# Fitting a Minibinder to a Bacterial 8-oxo-dGTP Diphosphatase

A protein surface that mixes hydrophobic and charged groups poses a double problem. A binder must cover the nonpolar side chains closely, yet every polar group it buries gives up water and needs a new partner. The site considered here, on a bacterial 8-oxo-dGTP diphosphatase, was such a surface, built from a helix, neighbouring strands and loops.

Target sequence: MINVTAAIILHNNRVLATRRAPQKHMGGYWEFPGGKIELGETPEQSLARELQEELGITVRVGEHFFSNKHNYGDKQIMLMSYLCTWGTGELILNDHDAIQWCSAQELASLRWAPADIPIVHALQNAMANIDTSPQTP

Starting minibinder, 71 residues: NNPDLLIMDEPTRQRIVAKVRQAAERMRRQGKSPAQTREAVRPLHAIARVMAEQSNATPAEREEFYRRLAQ

Predicted structure:
């Protein structure tokens, strides 16, 4: 079992999605940014390190949101997502080739990495139940 | 006036609390245990807290909102 963190970065009722660079494993797939927890790290420390390395930003890591156990056949991961809020910095894409700030509805239009899909569904459901503002077109 | 702040007035907070309570109530009516209900609604509480934190709500309004969510 490999413990992997993912950041659900919420800003203005939108969530940050990032697309893996084409040369990487699963290139072209969208994911929540994050990575493997290194020995001796808490999940919060792992996310802070990964977000600085991958995106050049500092965030405040908040509550655990949703975890998904995913089987890649030859390995299993525990993908643990945490709600994060923007701290400082400007986005610099060191490992990704695209970003998108998605509303709950827009999340469904992206080609997500398989491990992230259950988290996307949990997030869409939570955002739909919380966003009760009648935004009549 | 912070342009990055969500507008979350009292009617909006009341609607969110009602939605979370409705979700919990649906679970209870389906025979879910209190533990199953708490786990099912926990992501809603977490999202609601972040939204309130990023909103124009005052600290006192946020604390009252969190208290209502926990009921």
């Amino acid at each position: 079992m490999i413990n992997v963190t993912a950041a659900i970065i919420l800003h203005n009722n939108r969530v940050l999605a990032t697309r893996r660079a084409p040369q990487k494993h699963m290139g072209g797939y969208w994911e929540f940014p994050g990575g493997k927890i290194e020995l001796g790290e808490t999940p919060e420390q792992s996310l802070a390190r990964e977000l600085q390395e991958e995106l050049g930003i500092t965030v405040r890591v908040g509550e655990h949101f949703f975890s998904n156990k995913h089987n890649y056949g030859d390995k299993q991961i525990m993908l643990m997502s945490y709600l994060c809020t923007w701290g400082t910095g400007e986005l610099i894409l060191n490992d990704h080739d695209a970003i998108q700030w998605c509303s709950a509805q827009e999340l469904a239009s992206l080609r997500w990495a398989p491990a992230d899909i259950p988290i996307v569904h949990a997030l869409q459901n939570a955002m739909a139940n919380i966003d009760t503002s009648p935004q009549t077109p | 006036n912070n342009p990055d702040l969500l507008i979350m007035d009292e009617p909006t907070r009341q609607r969110i609390v009602a939605k979370v309570r409705q979700a919990a109530e649906r679970m209870r009516r389906q025979g879910k245990s209190p533990a199953q209900t708490r786990e099912a609604v926990r992501p809603l509480h977490a999202i609601a807290r972040v939204m309130a934190e990023q909103s124009n709500a005052t600290p006192a309004e946020r604390e009252e909102f969190y208290r209502r969510l926990a009921q």

All structures were computed, and every binding outcome came from a prediction about the interface rather than from a measurement.

At the start, the binder's second helix lay across target residues Leu10, Phe65, Leu83, Ala126 and Ile130, and formed salt bridges with the target's Arg60 and Glu63. Its first helix and N-terminal loop made further contacts. Each candidate carried one substitution and was compared with the parent, the best design up to that point.

## 1. P43R

After P43R, the predicted affinity for the target was higher. Pro43, in the binder's second helix, had rested against target Phe65, whereas arginine reached both Phe65 and Phe66. Binder Arg26 also gained a hydrogen bond to target Asn129. Arginine's long chain and flat cationic end suit aromatic rings, and replacing proline can relax a helix, so either effect may have contributed. The substitution was carried forward.

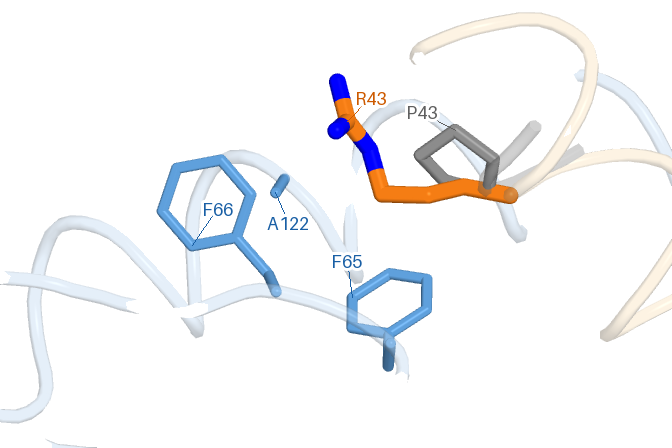
P43R beside target Phe65, Phe66 and Ala122, with the old side chain in gray, the new one in orange and target residues in blue. Each close-up shows one of several predicted models, with close polar atoms joined by dashes; a bond that most other predictions lack is treated as absent in the text.

## 2. I16R

The computed binding outcome for I16R, relative to the parent, was a large loss. Ile16, in the binder's first helix, had lain against target Ile130, but arginine found no lasting partner. Binder Met51 also lost touch with that isoleucine, and binder Thr12 with target Thr132. A charge probably disrupted the nonpolar cover around Ile130, and the parent was retained.

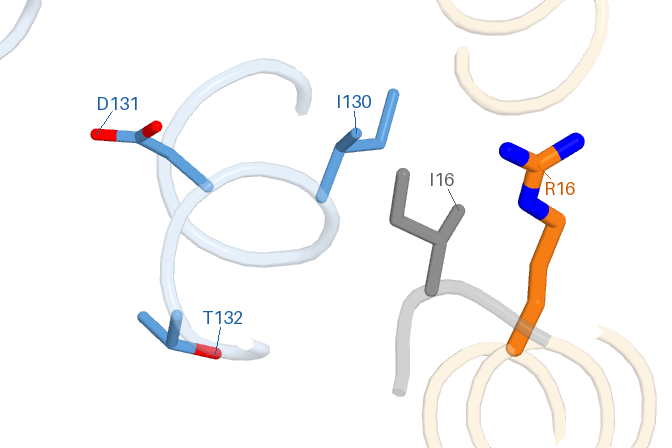
I16R with target Ile130, Asp131 and Thr132.

## 3. D4N

When D4N was made, predicted binding stayed about where it was. Asp4, in the binder's N-terminal loop, had contacted target His11, while asparagine only grazed target Asn12. Contact between binder Met51 and target Asn13 also disappeared. The negative charge on this loop apparently mattered little, and the substitution was not adopted.

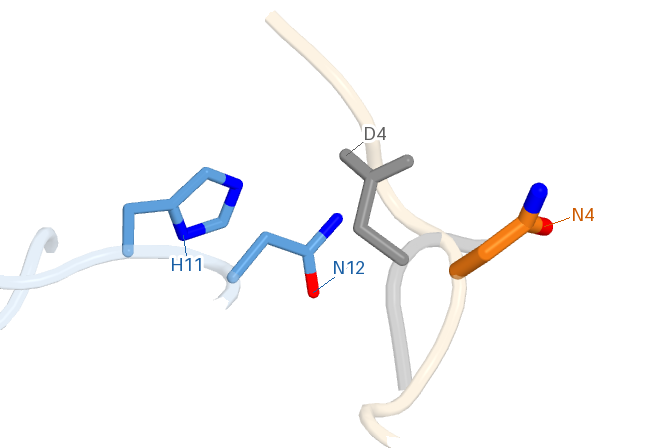
D4N near target His11 and Asn12.

## 4. E39D

In modelled binding, E39D left the binder roughly on par with the parent. Neither glutamate nor the shorter aspartate made a persistent target contact from this position in the second helix. With the charge conserved, the interface presumably saw little difference. The binder kept Glu39.

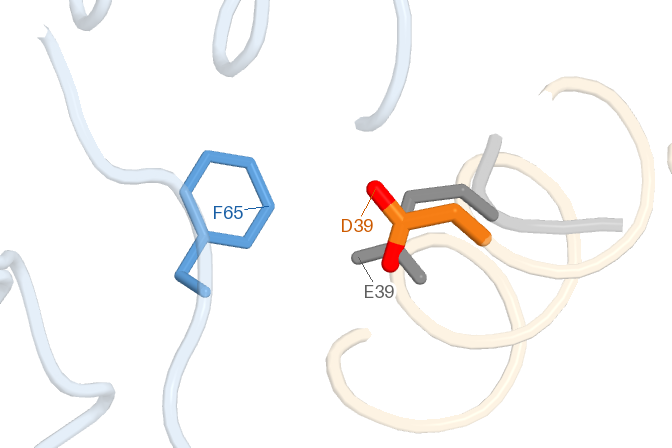
E39D shown with target Phe65.

## 5. L6Y

After L6Y, the expected affinity was essentially the same. Leucine and tyrosine alike only brushed target Asn12 and Thr132 from the binder's N-terminal loop, so the ring found no snug site. Elsewhere, binder Lys19 gained contact with target Ile130 and Asp131, and binder Ala23 with target Asn129, while binder Met51 left target Asn13. The rearrangement brought no clear benefit, and the parent stood.

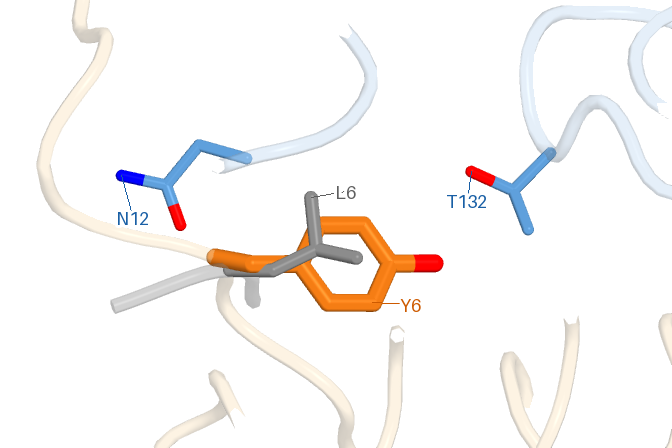
L6Y beside target Asn12 and Thr132.

## 6. L44M

Compared with the parent, the predicted outcome for L44M was a gain. Methionine, in the binder's second helix, touched the same target residues as leucine had: Ala126, Asn129 and Ile130. Binder Lys19 now lay against target Ile130 and Asp131 and hydrogen-bonded to the latter's backbone. Meanwhile, binder Ile47 and Val50 withdrew from target Leu83, and binder Met51 from target Asn13.

Methionine is hydrophobic like leucine but unbranched and more flexible, so it may have settled more comfortably against the target helix, although the contacts did not establish the cause. L44M joined P43R in the parent.

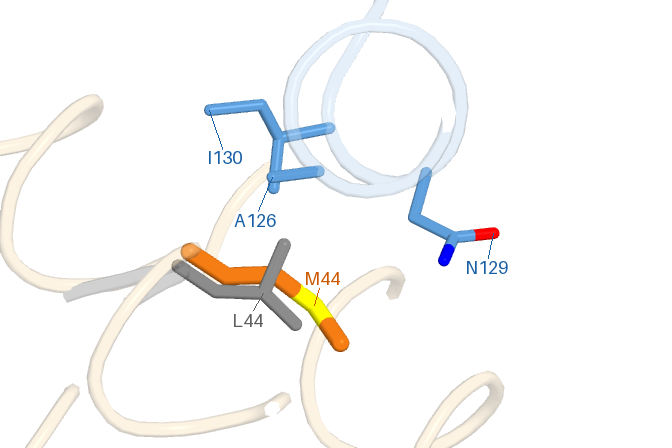
L44M against target Ala126, Asn129 and Ile130.

## 7. R42Q

With R42Q in place, computed binding held about level. Arg42, in the binder's second helix, had hydrogen-bonded to the backbone of target His64 and Phe65, and glutamine made no regular contact. The bond from binder Lys19 to target Asp131 also went, while binder Ile47 and Val50 gained contact with target Met127 and Leu83, respectively. The new packing may have compensated, or the lost bonds may have been worth little in competition with water. The substitution was set aside.

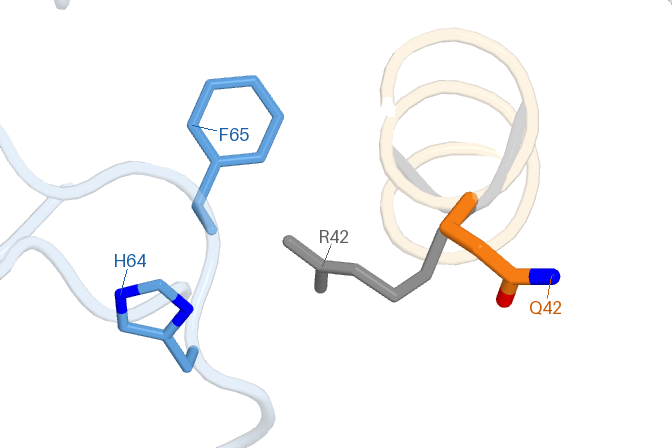
R42Q near target His64 and Phe65.

## 8. E53H

In predicted binding, E53H made the candidate inferior to the parent. Glu53, in the binder's second helix, had formed a salt bridge with target Arg60. Histidine, which is mostly uncharged at neutral pH, did not engage the target consistently. Binder Lys19 also lost its hold on target Ile130 and Asp131, though binder Arg15, Ile47 and Ala48 gained contacts. The missing charge pair was the likeliest cause, and Glu53 was kept.

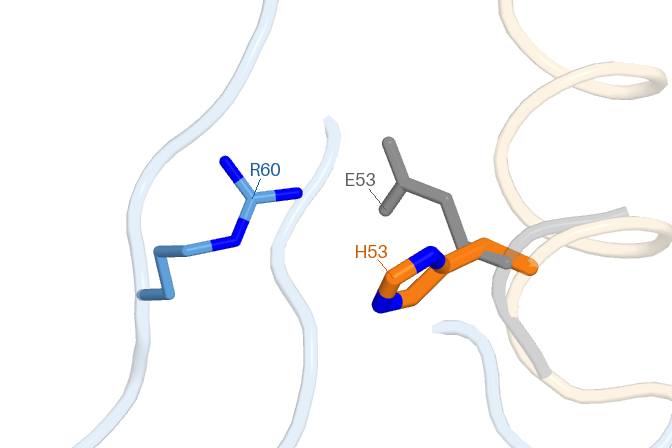
E53H opposite target Arg60.

## 9. M51R

After M51R, the modelled affinity was about unchanged. Met51, in the binder's second helix, had leaned on target Ile130. Arginine preserved that contact and added hydrogen bonds to target Asn13 and the Ile130 backbone, while binder Lys19 lost its bond to target Asp131. The new bonds may only have repaid the cost of taking water away from a charged group. The parent remained in place.

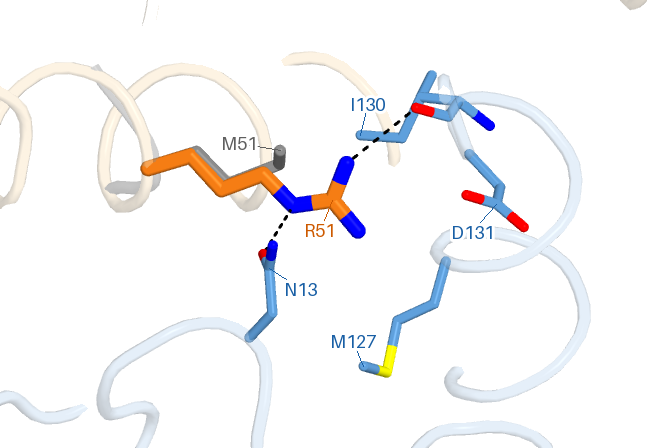
M51R among target Asn13, Met127, Ile130 and Asp131.

## 10. Q54N

Set against the parent, Q54N produced a large loss in predicted binding. Gln54, in the binder's second helix, had hydrogen-bonded to the backbone of target Leu10 and Asn12. Asparagine touched target Thr85 instead, and the binder shifted on the target, giving up contacts made by its Asp4 and Lys19.

Asparagine carries the same amide on a chain shorter by one methylene. Because backbone groups have little freedom to move toward a partner, the shorter reach probably explained the result. Gln54 was retained.

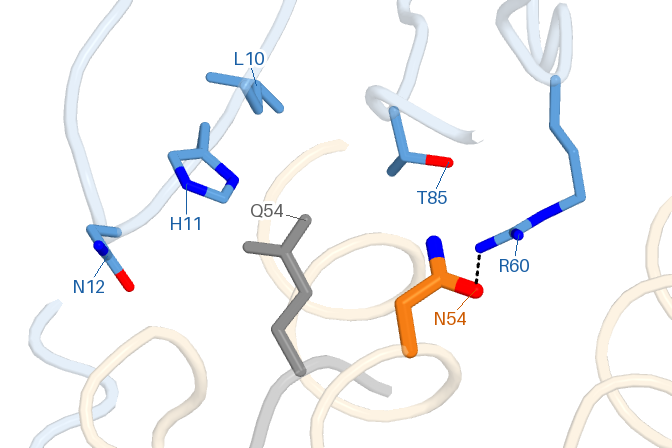
Q54N with target Leu10, His11, Asn12, Arg60 and Thr85.

## 11. V20I

When V20I was introduced, expected binding scarcely moved. Val20, in the binder's first helix, had only skimmed target Ile130. The larger isoleucine made fuller contact, and binder Ile47 regained target Leu83. Other binder side chains already surrounded Ile130, so further cover perhaps added little. The substitution was not carried forward.

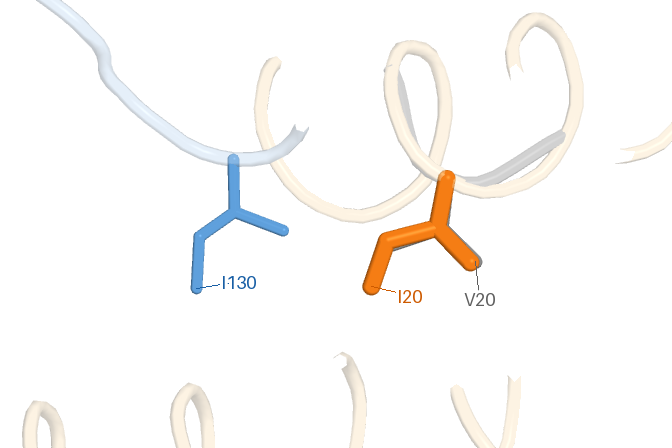
V20I beside target Ile130.

## 12. I47Y

As a binder, the I47Y candidate was predicted to be comparable to the parent. Ile47, in the binder's second helix, had sat among target Phe65, Ala126 and Ile130. Tyrosine gave up Phe65, kept the others, reached target Leu10, Leu123 and Met127, and hydrogen-bonded to target Asn13. Binder Asp4 and Lys19, however, lost their hydrogen bonds to the target. The hydrophobic patch seemed to accept a ring without rewarding it, and the parent kept Ile47.

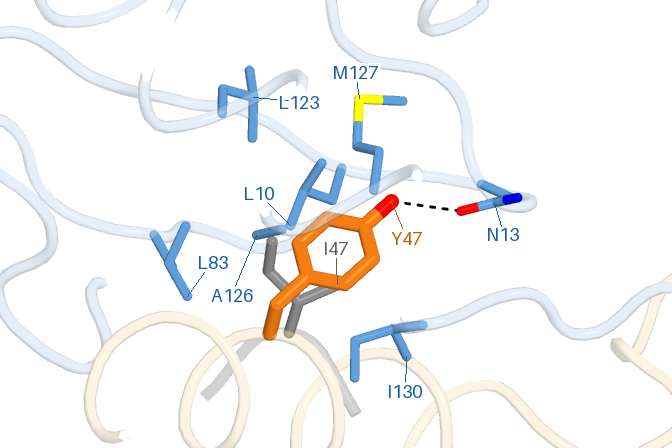
I47Y among target Leu10, Asn13, Leu123, Ala126, Met127 and Ile130.

## 13. A46R

After A46R, the computed affinity was lower. Ala46, in the binder's second helix, had rested on target Glu63. Arginine added a salt bridge to that glutamate and a hydrogen bond to the backbone of target His64, while binder Arg42 lost its bonds to the target backbone. R42Q had removed those bonds without a clear penalty, so the contacts alone did not explain the decline. Crowding at a close approach between the proteins was one possibility. The candidate was dropped.

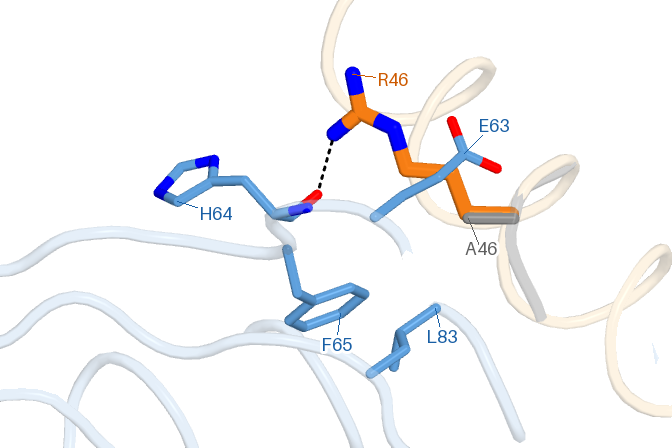
A46R near target Glu63, His64, Phe65 and Leu83.

## 14. A23L

The predicted result of A23L, with the parent as reference, was a loss. Ala23, in the binder's first helix, had fitted against target Asn129, whereas leucine made no sustained target contact. Binder Lys19 moved from target Ile130 and Asp131 to Asn129. The branched side chain may have been too bulky for a space that suited a methyl group, and alanine was kept.

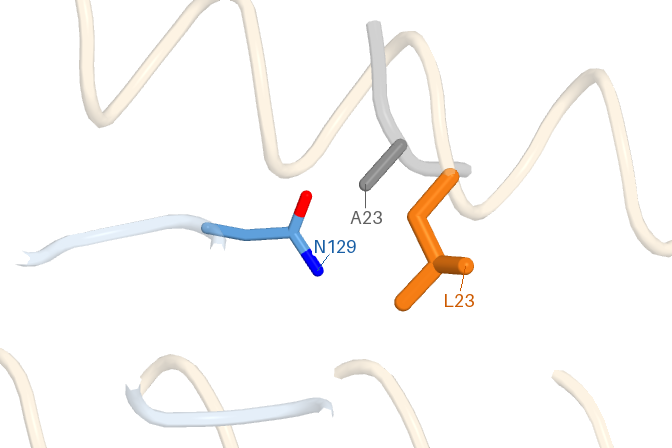
A23L beside target Asn129.

## 15. I47E

When I47E was made, predicted binding fell sharply. Binder Ile47 had contacted target Phe65, Ala126 and Ile130, but the glutamate variant could not be placed reliably on the target, so its contacts were unknown. Burying a carboxylate among nonpolar groups is costly. Since tyrosine had been tolerated here, charge was a more plausible cause than size. The parent was unchanged.

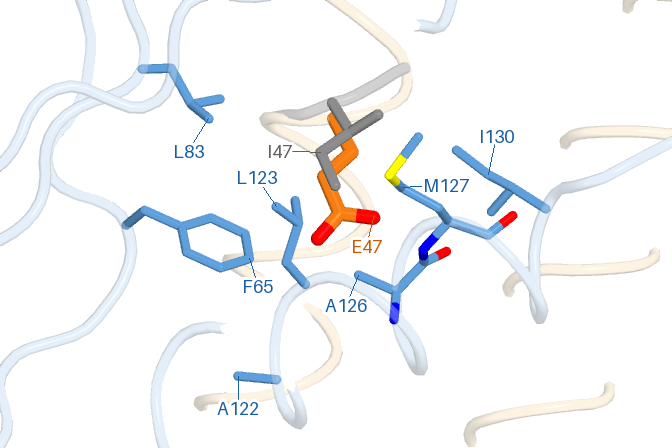
I47E laid onto the parent's pose, with target Phe65, Leu83, Leu123, Ala126, Met127 and Ile130.

## 16. A46Y

In modelled binding, A46Y left the candidate weaker than the parent. Where binder Ala46 had simply touched target Glu63, tyrosine also hydrogen-bonded to its backbone and reached target Leu83. Binder Ile47 and Met51 gained contacts, but binder Lys19 came away from target Ile130 and Asp131. Both arginine and tyrosine had thus added local contacts yet fared worse, suggesting that bulk here disturbed the seating of the second helix. Ala46 stayed.

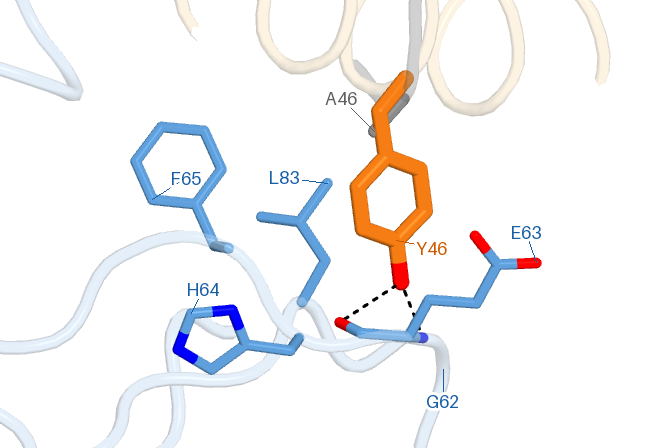
A46Y with target Gly62, Glu63, His64, Phe65 and Leu83.

## 17. R49L

After R49L, the predicted affinity was far lower. Arg49, in the binder's second helix, had formed a salt bridge with target Glu63, which leucine hardly reached. Binder Asp4 and Lys19 lost hydrogen bonds as contacts along the first helix rearranged. Replacing the carboxylate's charged partner with a hydrocarbon probably accounted for much of the decline, and the substitution was discarded.

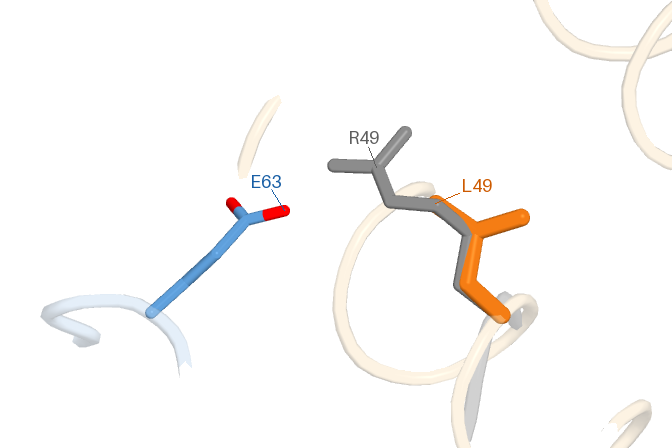
R49L opposite target Glu63.

## The resulting design

The best design was candidate 6, which combined P43R and L44M. It was predicted to bind far better than the starting design, and its interface was modelled with confidence.

Final sequence: NNPDLLIMDEPTRQRIVAKVRQAAERMRRQGKSPAQTREAVRRMHAIARVMAEQSNATPAEREEFYRRLAQ

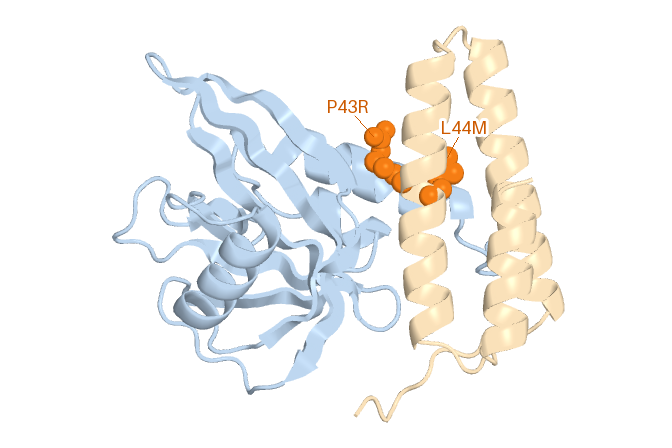
The whole final complex, with the target in pale blue, the binder in pale orange and the side chains introduced by P43R and L44M as orange spheres.

## What the target asked of a binder

The predictions favored a hydrophobic centre over target Phe65, Ala126 and Ile130. On the binder, this meant isoleucine at 16, methionine in preference to leucine at 44, and isoleucine or tyrosine at 47. Beside the target's Phe65 and Phe66, arginine was preferred to proline at binder position 43.

Around that centre, they favored well-matched polar partners: binder Arg49 for target Glu63, binder Glu53 for target Arg60, and binder Gln54, long enough to reach the target backbone at Leu10 and Asn12. Small alanines did best among the residues tried at binder positions 23 and 46, while positions 4, 6, 20, 39, 42 and 51 each tolerated the one alternative tested.

The changes to avoid, by these predictions, were charge at binder positions 16 and 47, bulk at 23 and 46, a shorter amide at 54, and removal of either salt bridge.